Nanobody variants against a HicA family toxin

The target is a HicA family addiction module toxin from unclassified Elusimicrobiota.

Target sequence: MSHLIPLHWQRIEKAILHFGCKYIGQEGSHRKYWREGFTRPIILPVYKEVPKFIIAQIIKKYVKVLGIIFPIDKS

Starting nanobody, numbered sequentially: QVQLQESGGGLVQAGGSLRLSCAASGSTFSKLLFGWYRQAPGKQRELVAVIILELAYDADSVKGRFTISRDNAKNTVYLQMDSLRPEDTAVYYCNARHLKNAKPAYWGQGTQVTVSS

Co-folded model of the target and the binder:
Amino acid sequence: MSHLIPLHWQRIEKAILHFGCKYIGQEGSHRKYWREGFTRPIILPVYKEVPKFIIAQIIKKYVKVLGIIFPIDKS
Amino acid sequence: QVQLQESGGGLVQAGGSLRLSCAASGSTFSKLLFGWYRQAPGKQRELVAVIILELAYDADSVKGRFTISRDNAKNTVYLQMDSLRPEDTAVYYCNARHLKNAKPAYWGQGTQVTVSS
Repeated sequence: MSHLIPLHWQRIEKAILHFGCKYIGQEGSHRKYWREGFTRPIILPVYKEVPKFIIAQIIKKYVKVLGIIFPIDKS
Repeated sequence: QVQLQESGGGLVQAGGSLRLSCAASGSTFSKLLFGWYRQAPGKQRELVAVIILELAYDADSVKGRFTISRDNAKNTVYLQMDSLRPEDTAVYYCNARHLKNAKPAYWGQGTQVTVSS
């Protein structure tokens, strides 16, 4: 049983919206989301089971934009 | 305002498994993103895994071996560490941040994991 399993695209979209991103369009089966601070949109495939490597890429982009890869400040 | 307490560290043989826990208190658990970081002697602290709502990510350095998860009823975040290697030896820290702006950052005190060969 995998602990990092594929998820339905709508569950991933829920997290993207909680990032503060907004839907900005769709190209084919891929939805695009944006928030200030991103250099490129988040791309989300409309799949019943989005592969975990795509989920990881989305998380990495968000983490990188917010500078939380390394502790910045506790003050 | 958020308090984090790690537990579950210890000494384990290479190839073994260990599960770390991070109990969170003092704020709404569901509004936080959580991460596990580690710091080996003489090295910079590095991200190991992140969980945001249902989305989980493990860093390339531990890919496929570590799993972050959460139990909202217990306000607890877990790091399941499998196939441990001596290079995984480090102090492991739980981290929490608000989802929208990632600030402020809250840190636990850390728990030592030592993997013997």

All structures and outcomes are computed rather than measured, with each effect judged by comparing the scores of predicted interfaces.

The first variant combines A56->G, R97->T and L99->P. Binder A56 grazes target L4 and I59, R97 rests on target I68, and L99 contacts target H18 and Y62. Predicted binding is essentially unchanged, so the starting design remains the current lead. In a shifted pose, P99 meets target H18 and F19 while T97 leaves target I68, so gains may offset losses.

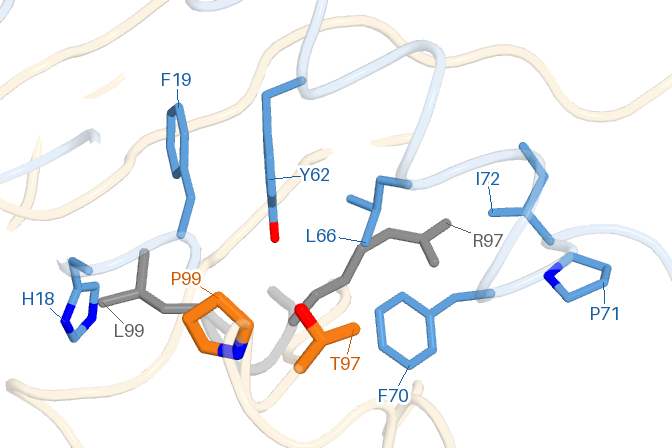
L99->P and R97->T near target H18, F19, Y62 and L66, with old side chains gray, new ones orange and target residues blue. Only one of the repeated predictions is pictured each time, with dashes for its possible hydrogen bonds; the description keeps to bonds found in a majority of the models.

V50->D and L55->F both alter CDR2. Binder V50 has no steady contact, whereas L55 lies against the target's helical residues I12, A15, I55 and I59. The pair is computed to be strongly unfavorable. No reliable pose emerges; phenylalanine may crowd the nonpolar patch, or aspartate may be costly to bury.

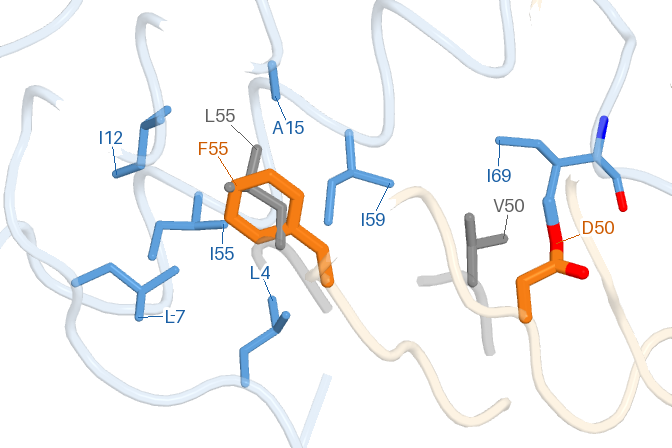
L55->F and V50->D with target I12, A15, I55 and I59.

L33->V shortens a side chain touching target I68, and L53->S removes one lying along target K14, A15 and H18. This variant is predicted to bind more weakly. Its placement is uncertain, so lost nonpolar packing is only a possible cause.

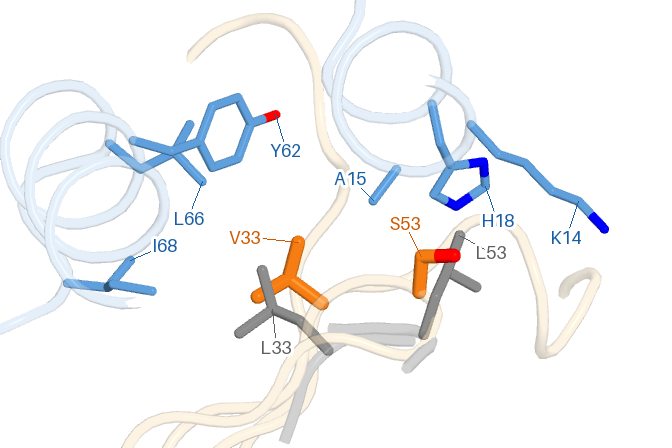
L53->S and L33->V with target K14, A15, H18 and I68.

Next come K31->S, A56->T and Y57->A. Binder K31 has no steady partner, A56 skims target L4 and I59, and Y57 covers target A56, I59 and K60. Predicted binding is stronger, and all three carry forward. Binder A57 keeps the tyrosine's partners and adds target F70, which binder V50 now also meets. Removing the ring may let CDR2 settle closer, although no mutation is tested alone.

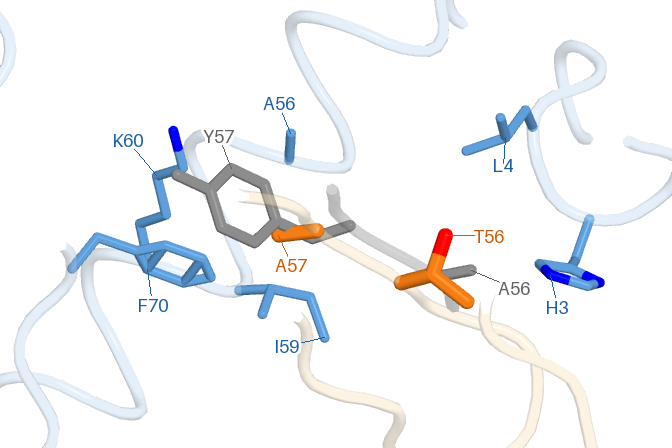
Y57->A and A56->T beside target A56, I59, K60 and F70.

I52->L is paired with L99->P. Binder I52 touches target F19, I59 and Y62, while L99 meets target H18 and forms backbone hydrogen bonds to target R35 and Y62. The variant is superior by the score and becomes the current lead. Both new residues contact target H18, which gains a hydrogen bond from the backbone of binder S31. A better fit around this histidine may be responsible.

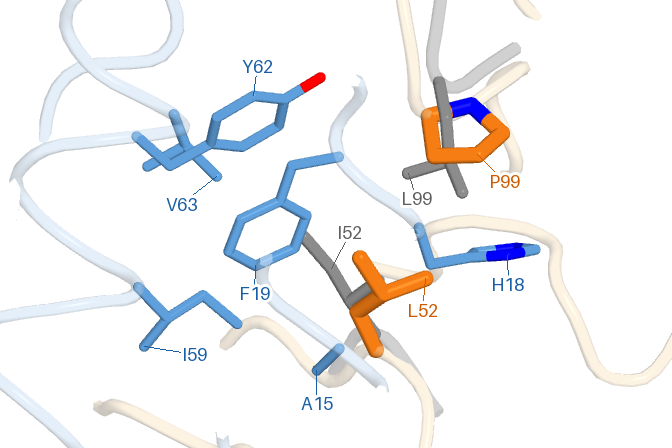
L99->P and I52->L around target H18, F19 and Y62.

T56->I replaces a residue hydrogen-bonded to target K52, and P99->E replaces one contacting target H18 and Y62. Together they are predicted to impair binding severely. Binder I56 touches target L4 instead, while E99 keeps the proline's partners. Losing the lysine bonds or proline's rigidity could explain the drop.

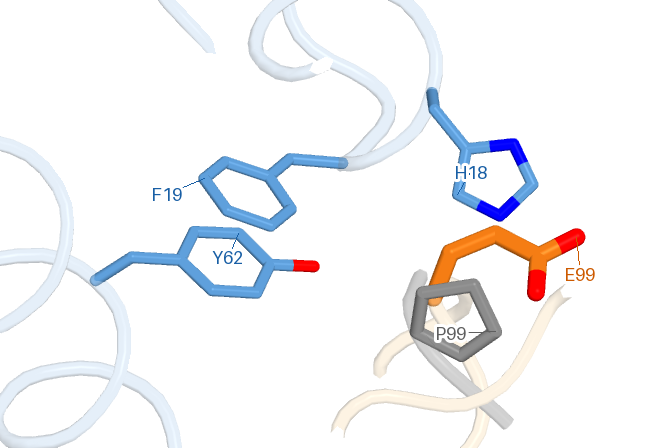
P99->E beside target H18, F19 and Y62.

D58->E and K100->R both preserve charge. Binder D58 bonds through its backbone to target K60; K100 does likewise to target R35 and touches target G20. The variant is predicted to bind more tightly and is kept. Salt bridges now join binder E58 to target K52 and binder D60 to target K60, while R100 adds packing against target F19 and a hydrogen bond to the target H18 backbone. The longer side chains probably reach partners the shorter ones miss.

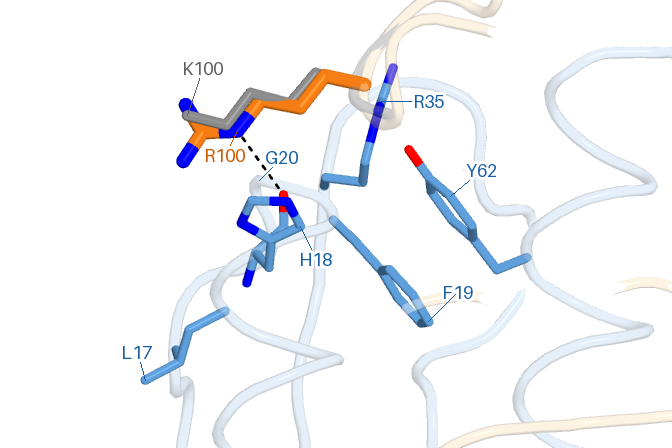
K100->R near target H18, F19, G20 and R35.

Another variant makes L52->N, T56->M and A59->L. Binder L52 sits against target H18 and F19, T56 bonds to target K52, and A59 rests on target F70 and P71. Predicted binding is much weaker. Binder N52 finds hydrogen bonds, but M56 loses the lysine and L59 has no steady contact, losses that plausibly outweigh the gain.

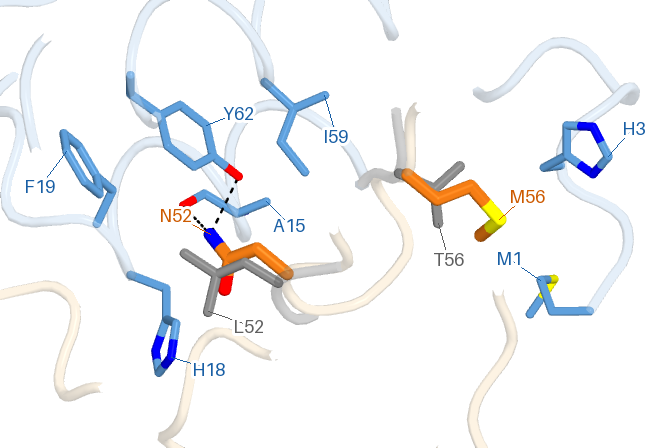
L52->N and T56->M with target A15, H18, I59 and Y62.

L33->R, L53->F and E58->T change residues that respectively touch target V63, lie on target A15 and H18, and form a salt bridge with target K52. The result is far inferior by the score. Without a dependable pose, contacts cannot explain it, though charge beside a nonpolar surface, added bulk and a lost bridge are all candidates.

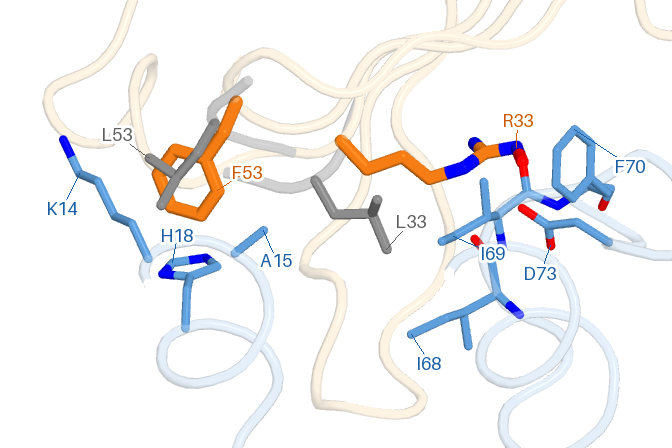
L53->F and L33->R with target A15, H18 and I68.

In CDR3, R100->N accompanies N101->R. Binder R100 engages target H18, F19, G20 and R35, while N101 only brushes target L66. Moving the arginine along is computed to be unfavorable. Binder N100 retains only the bond to the target H18 backbone, and R101 finds no steady partner, suggesting that the arginine's placement matters more than net charge.

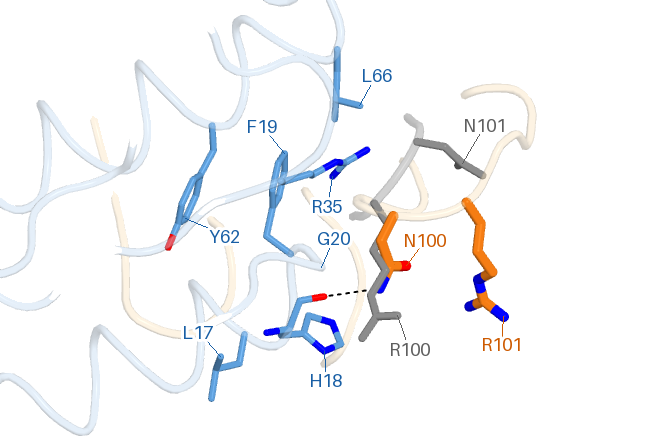
R100->N and N101->R near target H18, G20, R35 and L66.

L52->N returns, this time with L55->M. The first leucine contacts target H18 and F19, and the second target I12, A15, I55 and I59. The variant is predicted to bind far more weakly. Its pose is unresolved, and either mutation could be responsible; flexible methionine may fill the nonpolar patch less well than leucine.

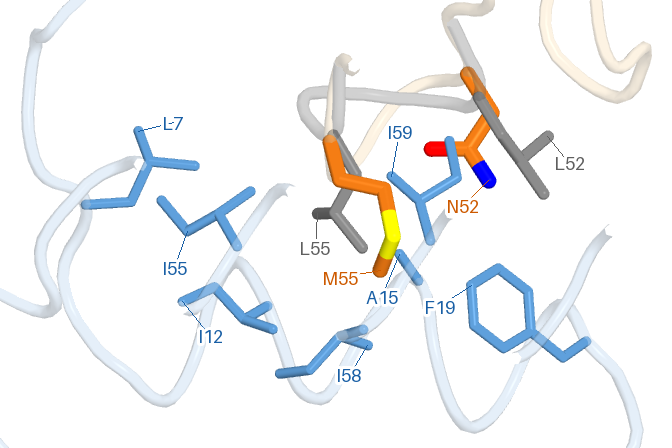
L55->M and L52->N laid onto the earlier design's pose, near target I12, A15, F19 and I59.

E54->W removes a salt bridge to target R11, and R100->Q replaces the arginine spanning target H18, F19 and G20. The combination is computed to be highly unfavorable. Binder W54 spreads over target L7, R11, K14 and A15, but Q100 keeps only its backbone bond to target R35, and binder S31, L52 and P99 lose their hold on target H18. The added surface apparently cannot repay these losses.

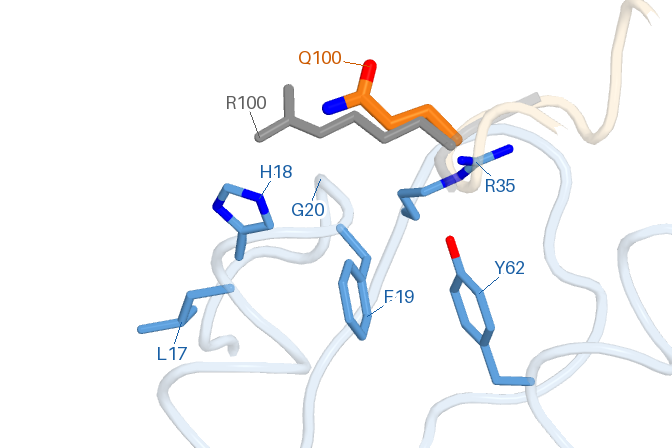
R100->Q beside target H18, F19, G20 and R35.

V50->M lengthens a residue touching target I59 and F70, while L53->S shortens one touching target A15 and H18. Predicted binding is weaker. Binder M50 reaches target V63, I68 and F70, S53 moves to target F19, and binder S31 and L52 lose contacts with target H18. Both variants containing S53 fare worse, hinting that leucine helps seat CDR2 on this helix.

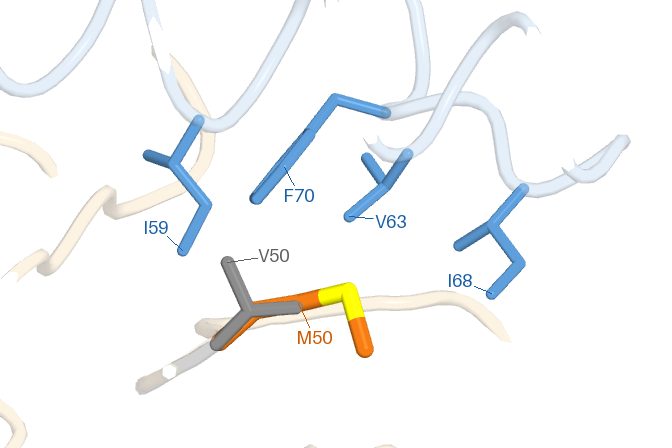
V50->M among target I59, V63, I68 and F70.

A57->G is tried with R97->Q. Binder A57 nestles against target A56, K60 and F70, and R97 leans on target I68. These mutations are predicted to impair binding greatly. Both replacements only skim the target. Glycine may leave a gap and loosen CDR2, though its share is not isolated.

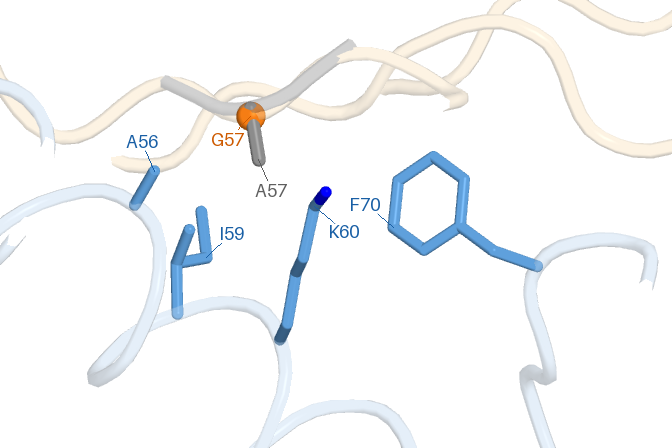
A57->G beside target A56, I59, K60 and F70.

Of the positions changed by L32->Y, L52->V and A105->S, only 52 has steady contacts, with target H18 and F19. The variant is inferior by the score. Binder V52 trades target H18 for I59, while the other two still lack partners. Lost histidine packing is a plausible cause, though indirect effects remain possible.

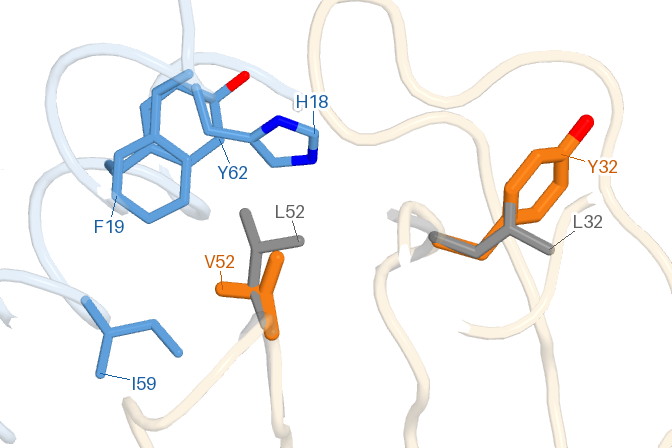
L52->V and L32->Y with target H18, F19, I59 and Y62.

L52->Q and R97->V replace the leucine on target H18 and F19 and the arginine on target I68. The pair is predicted to improve binding and gives the new current lead. Binder Q52 hydrogen-bonds to target H18, Y62 and the A15 backbone while still packing against F19; binder V97 makes only glancing contact. Glutamine may have the length to combine packing with polar bonds, including one to the histidine that asparagine lacks, but the valine may also contribute.

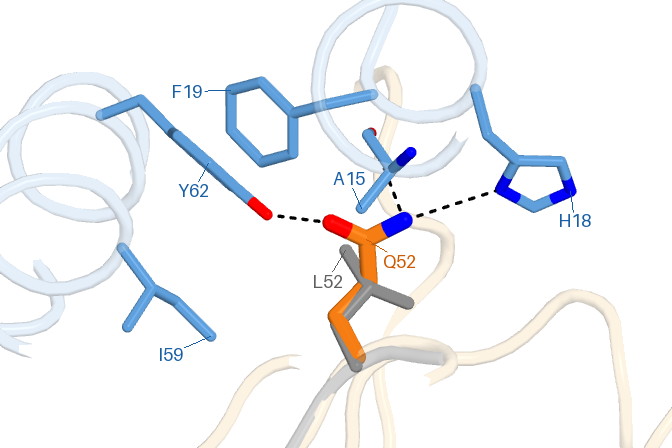
L52->Q among target A15, H18, F19 and Y62.

A57->M enlarges the residue facing target A56, K60 and F70, and R100->F replaces the one at target G20 and R35. Predicted binding is far weaker. The pose moves, binder M57 loses target F70, and binder L33 leaves target V63 and I68, although F100 keeps the arginine's contacts. Extra bulk at 57 may push the binder out of position.

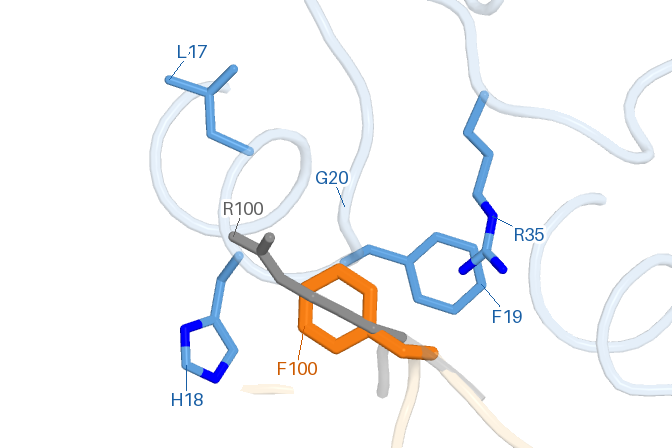
R100->F near target H18, F19, G20 and R35.

S31->D changes a residue grazing target H18, and R100->G removes the side chain resting on target G20. The variant is computed to be unfavorable. Binder D31 remains peripheral and G100 keeps the backbone bond to target R35, but the G20 packing disappears, as does the bond between binder Q52 and target H18. A more flexible CDR3 may unsettle this region.

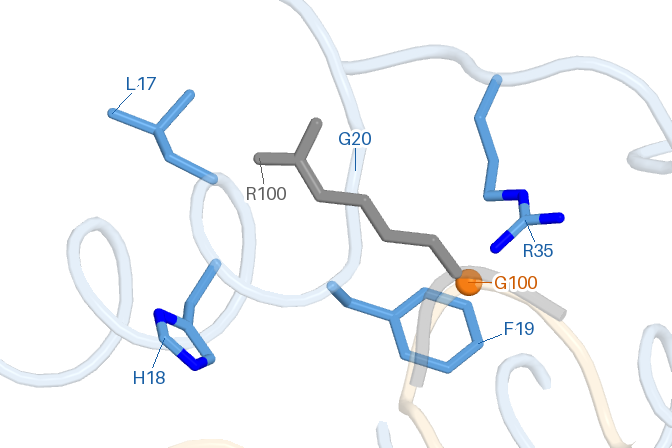
R100->G beside target H18, F19, G20 and R35.

The best design overall carries K31->S, I52->Q, A56->T, Y57->A, D58->E, R97->V, L99->P and K100->R. It is far superior to the start by the score, and its interface is predicted with confidence.

Final sequence: QVQLQESGGGLVQAGGSLRLSCAASGSTFSSLLFGWYRQAPGKQRELVAVIQLELTAEADSVKGRFTISRDNAKNTVYLQMDSLRPEDTAVYYCNAVHPRNAKPAYWGQGTQVTVSS

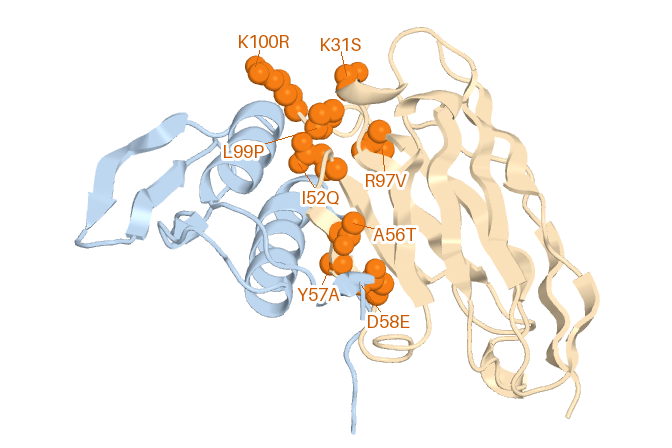
The final complex, with the target pale blue, the binder pale orange and side chains that differ from the start as orange spheres.

The predictions favor a binder whose CDR2 carries the interface. Leucine at 55 covers target I12, A15, I55 and I59, leucine at 53 lies along target K14, A15 and H18, and glutamine at 52 bonds to target H18 and Y62. Small nonpolar residues at 50, 57 and 59 fit around target F70, while binder L33 and L47 cover target I68. Polar partners complete the site: binder E54 for target R11, binder T56 and E58 for target K52, and binder D60 for target K60. In CDR3, the favored pair is proline at 99 and arginine at 100, beside target F19, G20 and R35.

The predictions disfavor variants with aspartate or methionine at 50, asparagine or valine at 52, replacements for the leucines at 33, 53 and 55, larger nonpolar residues at 56, glycine or methionine at 57, or an uncharged residue at 100. Every variant changes several residues, so each of these preferences is inferred from combinations.